# Reading a Charged, Greasy Corner: A Nanobody on a TraR/DksA-Family Regulator

The problem at this site was one of mixed chemistry in a small space. The end of a helix offered long, positively charged arginines and a polar glutamine. The loop after it offered a greasy leucine and valine, and then a glutamate whose negative charge sat close to those arginines. A binder had to answer the positive charge without crowding the negative one, and cover the greasy patch without wedging itself off the surface.

The target was a TraR/DksA family transcriptional regulator from Solimonas terrae, and the binder was a nanobody. Everything described here, structures and effects alike, was computed by a prediction model rather than measured, and real binding may differ. Residues are numbered sequentially along each chain, not by an antibody scheme.

Target sequence: MPQDLRRQLEAQQVQYRTRLEQLERDRRRQGVALSADFAEQAGERENDEVVDALSVGTQVALTQVDRALQRADAGLWGVCERCGRAIADARLRKMPEATRCTRCASRD

Starting nanobody: QVQLVESGGGLVQAGGSLRLSCAASGSIFSFNESGWYRQAPGKQRELVAAILFGGAVVYADSVKGRFTLSRDNAKNTVYLQMNSLKPEDTAVYYCNVIGLEIYWGQGTQVTVSS

Folding the sequences together gives this model.
């Protein structure tokens, strides 16, 4: 793995971890500050659903970055996890977290 | 916690064969990449063979045609069949699984005498 791409992935990893911590703090604060007013509780539930969706999306992104870094440490970065062929250099430059070549990625 | 246990290492003469086994606590091989790595004295750990998420197997150039990686999902075990062993194959052999984290076994010594 090129060092510049590794640094990019490590920076993304920190960013996603930090974002998840912020979302979890927001969830805990909402749980403590529940109001007795039913209309306000409904609004708070709507915000909880938005926070949950953002948490899932951020966790998926973090998982992909973590997997790419772990594969790099295992010497498998740039090897398609589906077919074992090399992932195109242009694809890896655009998406260093990629674990599948373009052909295998289009089958999903 | 996932635990990986390697076995099958030992002392063998050049040209001989060994079969390494890596047994897992739980059904982790079916859905994860796994493989064999080795570390010779004074060297860094290197990939020997890996089975990828899609089932394809990749080998280091130095072992192609001599080593065969296989997986038995029912037994939660991966194997490394090592044929035509050479003194340069002497190392501690580790198995791994790449899941949410990398899990490593404790290693098994392979020594190939001339």
């Amino acid at each position: 793995m090129p060092q510049d791409l590794r640094r990019q992935l490590e920076a993304q990893q920190v960013q996603y971890r930090t974002r998840l911590e912020q979302l979890e703090r927001d969830r805990r604060r909402q749980g403590v500050a529940l109001s007795a007013d039913f209309a306000e509780q409904a609004g708070e539930r709507e915000n909880d659903e938005v926070v949950d969706a953002l948490s899932v999306g951020t966790q998926v992104a973090l998982t992909q970055v973590d997997r790419a870094l772990q594969r790099a440490d295992a010497g498998l970065w740039g090897v398609c996890e589906r077919c074992g062929r090399a992932i195109a250099d242009a694809r890896l430059r655009k998406m260093p977290e990629a674990t599948r070549c373009t052909r295998c990625a289009s089958r999903d | 916690q996932v635990q990986l246990v390697e076995s099958g290492g030992g002392l063998v003469q050049a040209g001989g064969s060994l079969r390494l086994s890596c047994a897992a606590s739980g059904s982790i091989f079916s859905f994860n990449e796994s493989g064999w790595y080795r570390q010779a004295p004074g060297k860094q750990r290197e990939l020997v063979a890996a089975i990828l998420f899609g089932g394809a197997v990749v080998y280091a150039d130095s072992v192609k045609g001599r080593f065969t990686l296989s997986r038995d999902n029912a037994k939660n075990t991966v194997y490394l069949q090592m044929n035509s062993l050479k003194p340069e194959d002497t190392a501690v052999y580790y198995c791994n699984v790449i899941g949410l984290e990398i899990y490593w076994g404790q290693g098994t010594q392979v020594t190939v005498s001339s």

In the starting model, the nanobody's Glu33, in CDR1, formed salt bridges with the target's Arg67 and Arg71, although the target's like-charged Glu81 was close by. In CDR2, Ala50 and Leu52 covered the target's Leu76, while Phe53 and Gly54 paired with Glu81 backbone to backbone. In CDR3, Ile98 and Ile102 lay against the target's Gln70, and the backbone of Leu100 hydrogen-bonded to it. The framework's Tyr37 reached the target's Ala74. This design was the first template.

## The CDR2 Turn at Glu81 and the CDR3 Edge at Gln70

The first step took phenylalanine 53 to proline, in CDR2. The substitution was predicted to be strongly deleterious, and the template stayed as it was. Phe53 had paired with the target's Glu81 through its backbone and rested its ring there too. With proline, the model could not place the binder with confidence. A likely reason is that proline's ring stiffens the backbone and removes its N–H, which suits a backbone-paired position poorly.

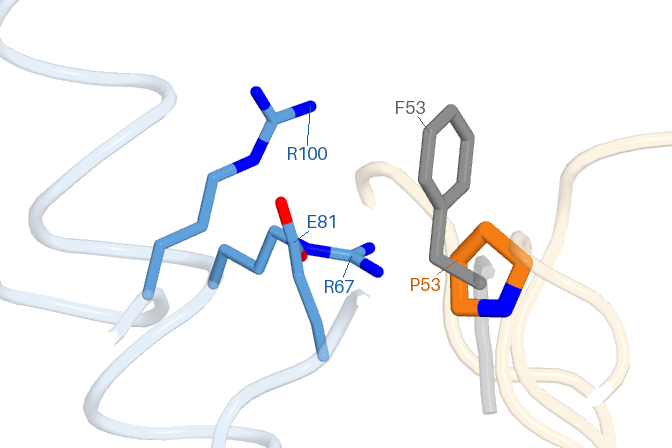
Close-up of phenylalanine 53 to proline, with the old side chain in gray, the new one in orange, and the target's Arg67, Glu81 and Arg100 in blue. Each close-up shows one of several predicted models, with close polar atoms joined by dashes; the description keeps to bonds found in a majority of the models.

The next step moved to CDR3 and changed isoleucine 102 to glycine. It was predicted to be neutral, so the template was kept. Ile102 had lain against the target's Gln70, and glycine made no steady contact. Elsewhere, Glu33 lost its salt bridge with Arg67, Tyr37 its packing on Ala74, and Leu100 its backbone bond to Gln70, while the binder's Leu47 gained contact with Leu76. That gain may have offset some of the losses, but the contacts do not settle why the balance came out even.

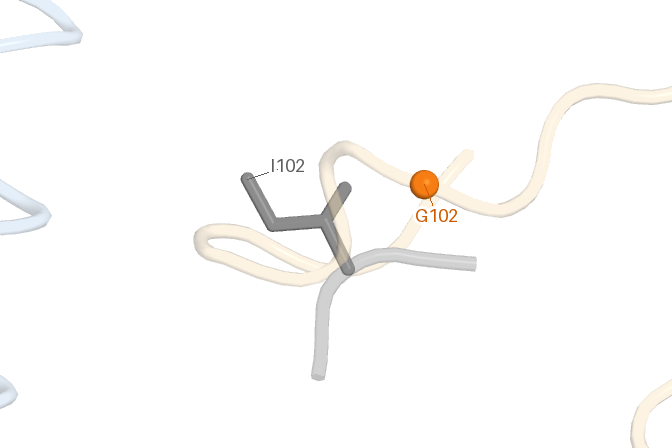
Close-up of isoleucine 102 to glycine, with the old binder laid onto the new pose and no target residue close enough to be drawn.

## CDR1 Facing Arg67 and Arg71

Two substitutions came together in the following step: glutamate 33 to aspartate in CDR1, and phenylalanine 53 to alanine in CDR2. Predicted affinity rose, and the pair became the new template. Asp33 kept the salt bridges with the target's Arg67 and Arg71. Ala53 only grazed Arg67 and Glu81, but its neighbors Gly55 and Ala56 now paired with Glu81 through their backbones, and Ala56 also touched Arg82. Perhaps the smaller side chain at 53 let the loop settle closer, though nothing here separates the two changes.

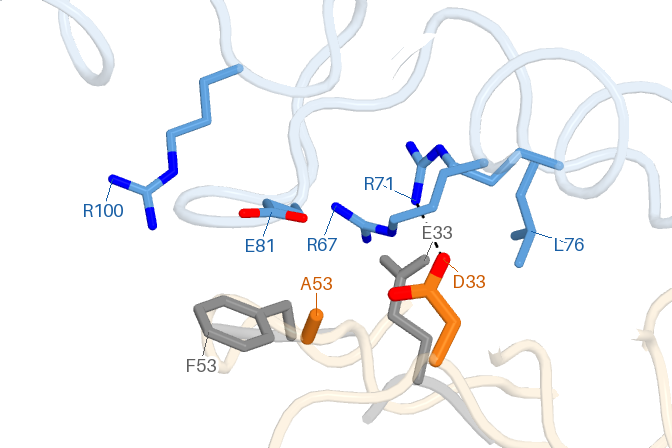
Close-up of glutamate 33 to aspartate and phenylalanine 53 to alanine, with the target's Arg67, Arg71, Leu76, Glu81 and Arg100.

On that template, one step combined aspartate 33 to glutamate, glycine 54 to asparagine, glutamate 101 to glutamine and isoleucine 102 to valine. The combination was predicted to be strongly harmful and was not carried forward. Before it, Asp33 held both arginines, Gly54 lightly touched the target's Glu81 and Arg82, Glu101 brushed Gln70, and Ile102 lay against Gln70. Afterward the model gave no reliable placement, so there were no new contacts to compare, and the blame cannot be assigned to any one change.

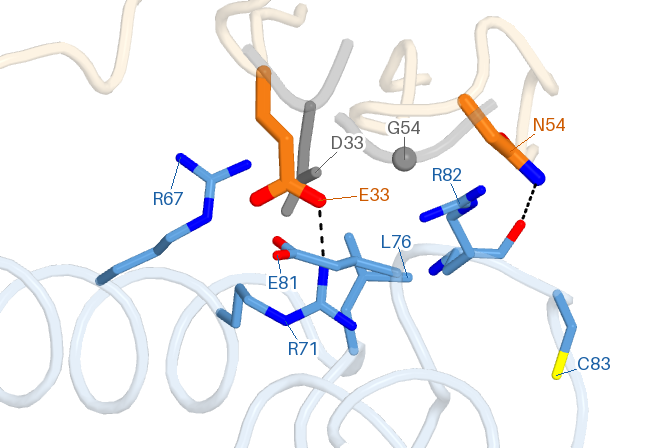
Close-up of aspartate 33 to glutamate and glycine 54 to asparagine, with the target's Arg67, Arg71, Leu76, Glu81, Arg82 and Cys83.

The next set was aspartate 33 to threonine, leucine 52 to proline, glycine 54 to asparagine, and asparagine 96 to isoleucine in CDR3. It ranked far lower, and the template did not change. Leu52 had covered the target's Leu76 and Glu81, and Asn96 had just reached Ala74. Again the predicted complex was too uncertain to read. Threonine has no charge with which to answer the arginines, which may have contributed, but the four changes were not separated.

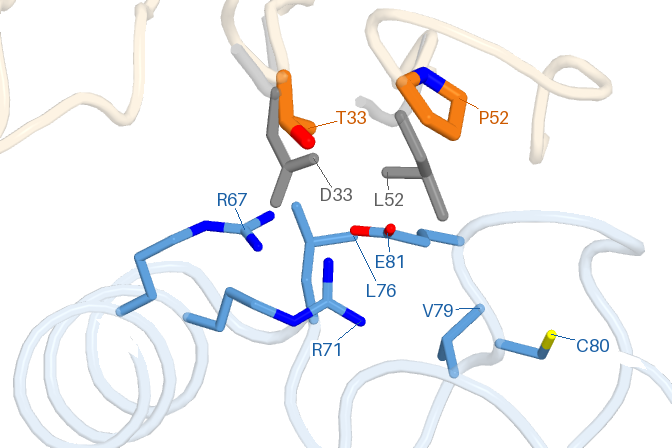
Close-up of leucine 52 to proline and aspartate 33 to threonine, with the variant laid onto the earlier design's pose and the target's Arg67, Arg71, Leu76, Val79, Cys80 and Glu81.

## CDR2 Across Leu76

A single substitution followed in CDR2, leucine 52 to tyrosine. It was predicted to be beneficial and became the template. Leu52 had touched the target's Leu76 and Glu81. Tyr52 covered those and also Arg71 and Val79, and its side chain hydrogen-bonded to the backbone of Leu76. In exchange, Asp33 lost its salt bridge with Arg67 but kept the one with Arg71. The probable advantage is that tyrosine joins a broad aromatic ring to a polar hydroxyl, which suits a greasy patch with polar groups around it.

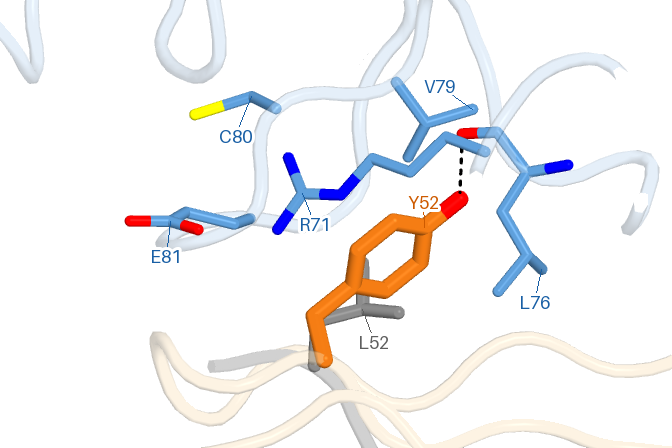
Close-up of leucine 52 to tyrosine, with the target's Arg71, Leu76, Val79, Cys80 and Glu81.

The next step changed phenylalanine 31 to glycine in CDR1, along with tyrosine 52 to leucine, alanine 53 to serine and valine 58 to isoleucine in CDR2. Predicted affinity fell steeply, and the template stood. Leu52 no longer reached Arg71 or Val79 and lost the hydrogen bond to Leu76. There were gains: Ser53 hydrogen-bonded to the target's Arg67 and Glu81, Ile58 settled on Gly84, and Asp33 recovered Arg67. But Gly55 and Ala56 lost their backbone pairing with Glu81. Giving up tyrosine's ring and hydroxyl is a plausible part of the cause, though not an isolated one.

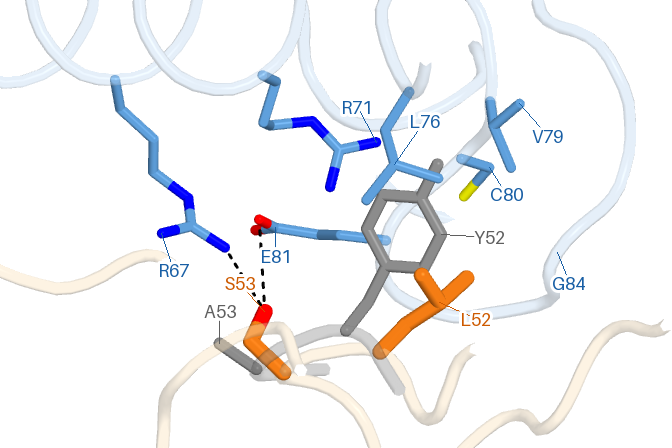
Close-up of tyrosine 52 to leucine and alanine 53 to serine, with the target's Arg67, Arg71, Leu76, Val79, Cys80, Glu81 and Gly84.

Phenylalanine 31 to glycine and valine 58 to isoleucine then returned, this time with leucine 100 to glycine and glutamate 101 to arginine in CDR3. The set was predicted to strengthen binding, and all four changes entered the template. The contacts explain little of this. Phe31 had only grazed the target's Arg67, and Gly31 made no steady contact. Ile58 lightly touched Leu76 as well as Val79 and Gly84. Gly100 kept the hydrogen bond to Gln70, which is made by the backbone and so did not need leucine's side chain. Arg101 brushed Gln70 much as Glu101 had, and Ile98 lost its packing on Ala74.

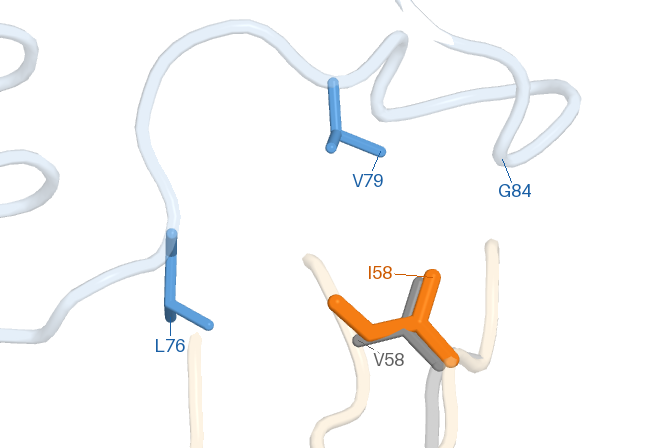
Close-up of valine 58 to isoleucine, with the target's Leu76, Val79 and Gly84.

Another group paired alanine 50 to leucine, tyrosine 52 to arginine and isoleucine 58 to glycine in CDR2 with isoleucine 102 to glycine in CDR3. It was predicted to be strongly deleterious, and the template was retained. Ala50 had rested on the target's Leu76, beside the wide footprint of Tyr52. No trustworthy pose came back. Arginine at 52 would bring positive charge toward the target's Arg71, a likely source of trouble, but the other changes may have mattered too.

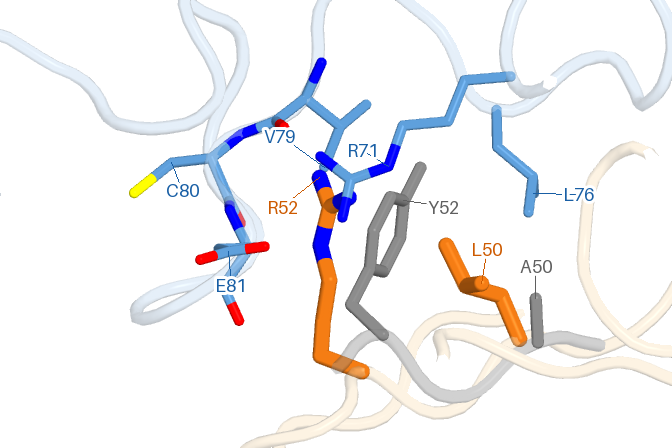
Close-up of tyrosine 52 to arginine and alanine 50 to leucine, with the variant laid onto the earlier design's pose and the target's Arg71, Leu76, Val79, Cys80 and Glu81.

Next came isoleucine 28 to valine in CDR1, with tyrosine 52 to leucine, alanine 56 to serine and valine 57 to isoleucine in CDR2. This set ranked far lower than the template, which was kept. Positions 28 and 57 made no steady contact before or after. Leu52 again lost Arg71, Val79 and the hydrogen bond to Leu76. Ser56 gained a side-chain hydrogen bond to the backbone of the target's Arg82, but the backbone pairing of residues 55 and 56 with Glu81 disappeared. The loss of tyrosine's mixed character may again have counted, without being proven the cause.

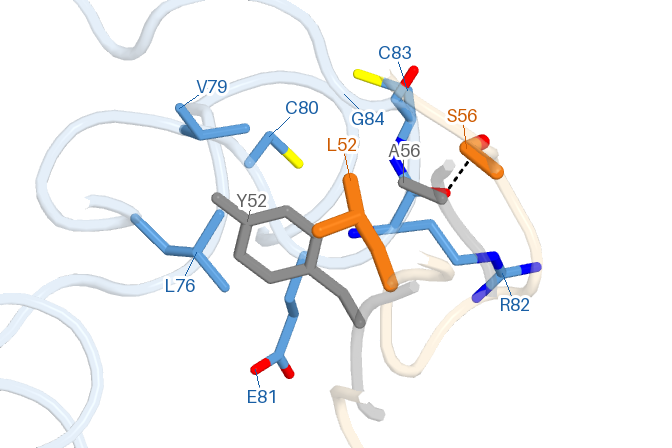
Close-up of tyrosine 52 to leucine and alanine 56 to serine, with the target's Leu76, Val79, Cys80, Glu81, Arg82, Cys83 and Gly84.

## Asp33, Ala50 and the Space Beside Them

Aspartate 33 to glutamate was then combined with glycine 55 to phenylalanine. The pair was predicted to be very harmful, leaving the template unchanged. Asp33 had been bridged to the target's Arg71, and Gly55 had paired with Glu81 through its backbone. The model found no dependable arrangement for the variant. Phenylalanine's bulk at a position that had worked through its backbone may have been a problem, but the effect of glutamate cannot be told apart from it.

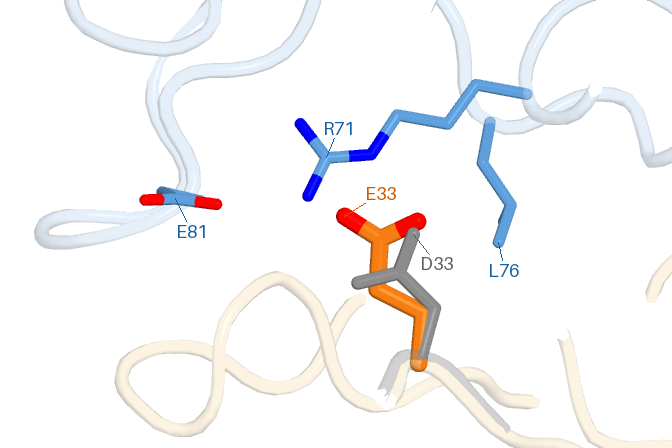
Close-up of aspartate 33 to glutamate, with the variant laid onto the earlier design's pose and the target's Arg71, Leu76 and Glu81.

A broader step joined aspartate 33 to glutamine, alanine 50 to tyrosine, alanine 56 to threonine and asparagine 96 to valine. Predicted affinity dropped sharply, and the template held. The residues replaced had supplied the salt bridge to Arg71, the contact with Leu76, the backbone pairing with Glu81 and a light touch on Ala74. Their replacements could not be placed reliably. Glutamine is polar but uncharged, so the salt bridge could not have survived, which is one possible factor among several.

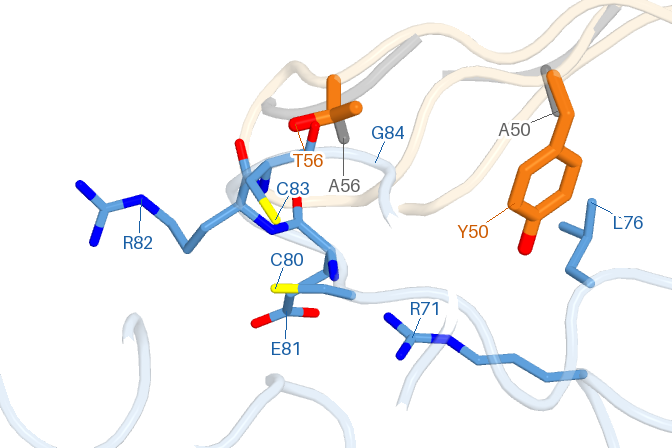
Close-up of alanine 56 to threonine and alanine 50 to tyrosine, with the variant laid onto the earlier design's pose and the target's Arg71, Leu76, Cys80, Glu81, Arg82, Cys83 and Gly84.

Alanine 50 to methionine was tried alone. It was predicted to weaken binding severely and was set aside. Met50 still lay against the target's Leu76, as Ala50 had, and the backbone of Gly31 even gained a hydrogen bond to Arg67. Yet the framework lost ground: Tyr37 no longer packed on Ala74, nor Leu47 on Leu76. The inference is that the longer side chain pushed the neighboring surfaces apart.

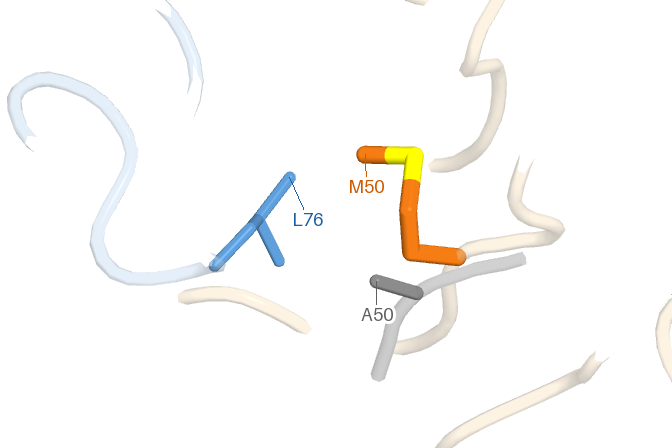
Close-up of alanine 50 to methionine, with the target's Leu76.

Also alone was aspartate 33 to histidine. This substitution was predicted to be strongly deleterious, and aspartate remained in the template. His33 moved onto the target's Leu76 and gave up the salt bridge with Arg71. Ile98 gained contact with Leu76, while Leu47 and Ala50 lost theirs. Histidine brings no negative charge to meet the arginine, which probably explains much of the fall.

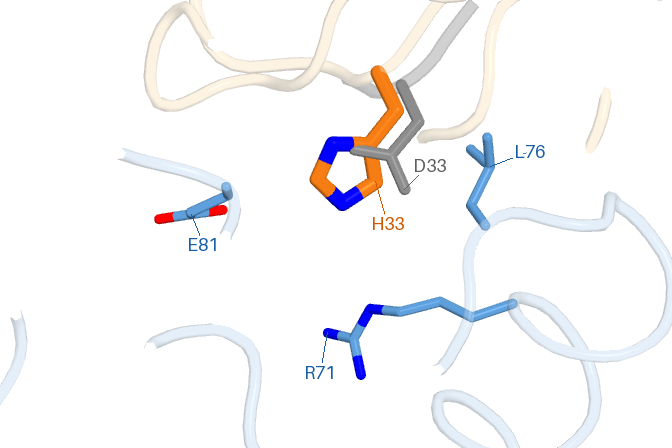
Close-up of aspartate 33 to histidine, with the target's Arg71, Leu76 and Glu81.

The following step gathered alanine 50 to isoleucine, glycine 55 to asparagine, glycine 100 to valine and arginine 101 to glycine. Together they ranked far below the template, which carried on. Gly100 had been holding the target's Gln70 through its backbone, and Arg101 had brushed the same residue. The model reached no firm pose. Isoleucine's extra bulk at 50 is a reasonable suspect, given the result for methionine alone, but it was not tested by itself.

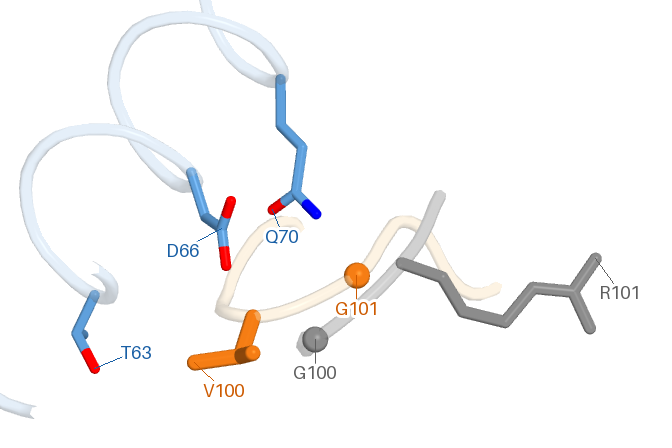
Close-up of glycine 100 to valine and arginine 101 to glycine, with the target's Thr63, Asp66 and Gln70.

In CDR2, tyrosine 52 to leucine was next joined with alanine 53 to phenylalanine, which put back both starting residues. The pair was predicted to be strongly harmful, and the template kept Tyr52 and Ala53. Ala53 had only grazed the target's Arg71 and Glu81, whereas Tyr52 had made wide contact. The variant's pose was too uncertain to interpret. Losing tyrosine's ring and hydroxyl fits the fall, but phenylalanine's share is unknown.

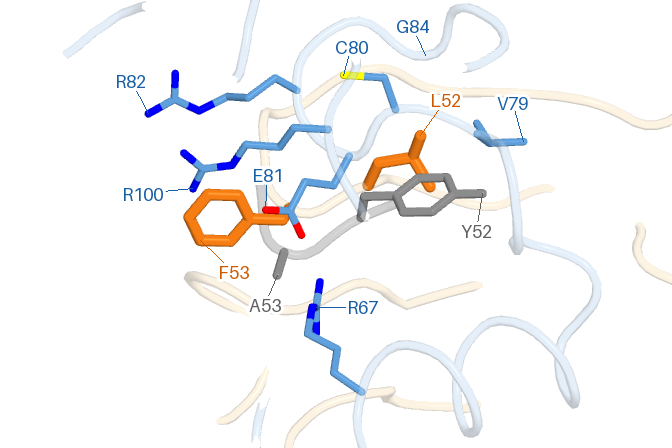
Close-up of tyrosine 52 to leucine and alanine 53 to phenylalanine, with the target's Arg67, Val79, Cys80, Glu81, Arg82, Gly84 and Arg100.

## Ile98 on the Helix and Gly54 at the Turn

In CDR3, isoleucine 98 was changed to arginine. The substitution was predicted to be deleterious, and isoleucine stayed. Ile98 had packed on the target's Gln70 and Arg71, and Arg98 lay on Ala74 instead. Tyr37 lost its packing on Ala74, Leu47 its contact with Leu76, and Gly100 its backbone bond to Gln70. A positive charge brought near the target's Arg71 is a probable cause.

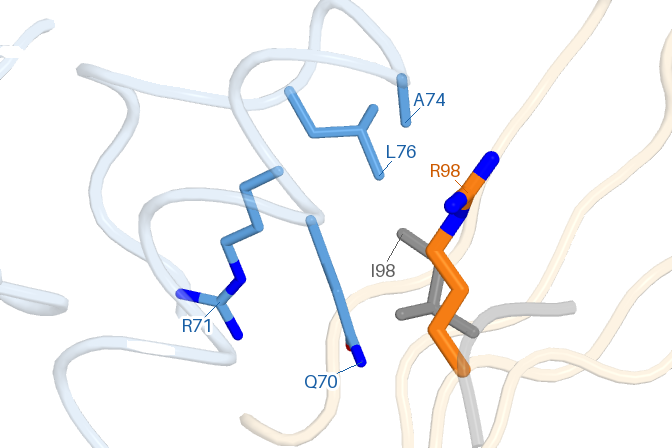
Close-up of isoleucine 98 to arginine, with the target's Gln70, Arg71, Ala74 and Leu76.

Glycine 54 to aspartate followed, in the CDR2 turn. It ranked lower than the template, which was left alone. Gly54 had lightly touched the target's Glu81 and Arg82. With aspartate, the whole binder was modelled in a different position, with Asp54 against the target's Gln15. Repulsion between the new negative charge and Glu81 may have driven the shift.

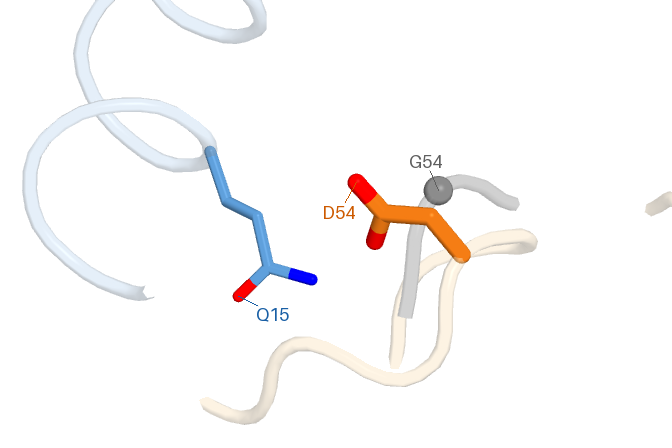
Close-up of glycine 54 to aspartate, with the old binder laid onto the new pose and the target's Gln15.

Then aspartate 33 to tyrosine, tyrosine 52 to tryptophan, isoleucine 98 to proline and isoleucine 102 to leucine were made together. The set was predicted to be strongly deleterious, and the template survived intact. These positions had held Arg71, the Leu76 patch and Gln70, and no confident replacement for those contacts emerged. Tyrosine at 33 lacks aspartate's negative charge, a likely handicap, but the combination hides what each of the others did.

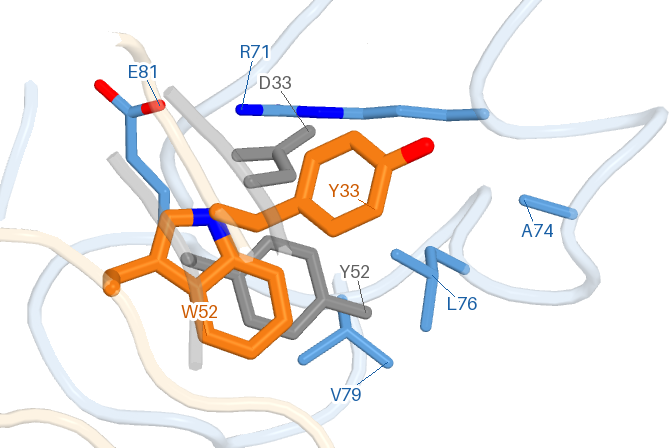
Close-up of tyrosine 52 to tryptophan and aspartate 33 to tyrosine, with the variant laid onto the earlier design's pose and the target's Arg71, Ala74, Leu76, Val79 and Glu81.

## The Design That Remained

That was the last step, so the best design was the template formed when Gly31, Ile58, Gly100 and Arg101 joined Asp33, Tyr52 and Ala53. It was predicted to bind far more strongly than the starting nanobody, through an interface the model placed with confidence.

Final nanobody: QVQLVESGGGLVQAGGSLRLSCAASGSIFSGNDSGWYRQAPGKQRELVAAIYAGGAVIYADSVKGRFTLSRDNAKNTVYLQMNSLKPEDTAVYYCNVIGGRIYWGQGTQVTVSS

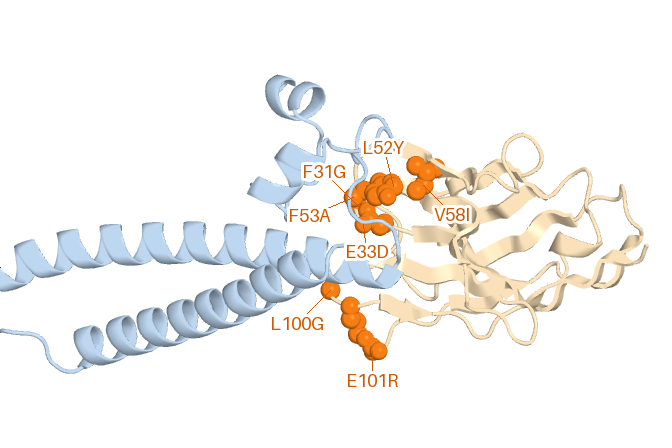
The whole final complex, with the target in pale blue, the binder in pale orange, and the side chains that differ from the start as orange spheres.

## What This Target Wants from a Binder

The predictions favored a negative charge at position 33, facing the target's Arg71. Histidine alone was strongly unfavorable there, and the other uncharged replacements fell in mixed sets. Whether aspartate truly beats glutamate stayed open, because the two were never compared alone.

At 52, facing Leu76, they favored tyrosine. Its gain over leucine was isolated, while arginine, tryptophan and the returns to leucine all failed in company. Beside it, position 50 favored small alanine: methionine alone was costly, and every larger residue tried there sat in a set that ranked far lower.

Around Glu81, the turn seemed to work mainly through its backbone. Proline at 53 and aspartate at 54 were each unfavorable alone. Alanine at 53 arrived with a gain it shared with Asp33, and Gly55 and Ala56 are best left alone until they are tested singly.

Against Gln70 and Arg71, position 98 favored greasy isoleucine over arginine. Position 100 kept its backbone bond even as glycine. Position 102 tolerated glycine in the starting design, and its other changes were never isolated. The substitutions at 31, 58, 100 and 101 helped as a group, with no single one earning the credit. The framework's Tyr37 and Leu47 were never changed, but their contacts with Ala74 and Leu76 often vanished in weaker variants, so they are worth protecting.

In short, the predictions favor an acid for the arginine, a tyrosine over the leucine, and little bulk beside it. They advise against added positive charge near Arg71, added negative charge near Glu81, and proline in the turn.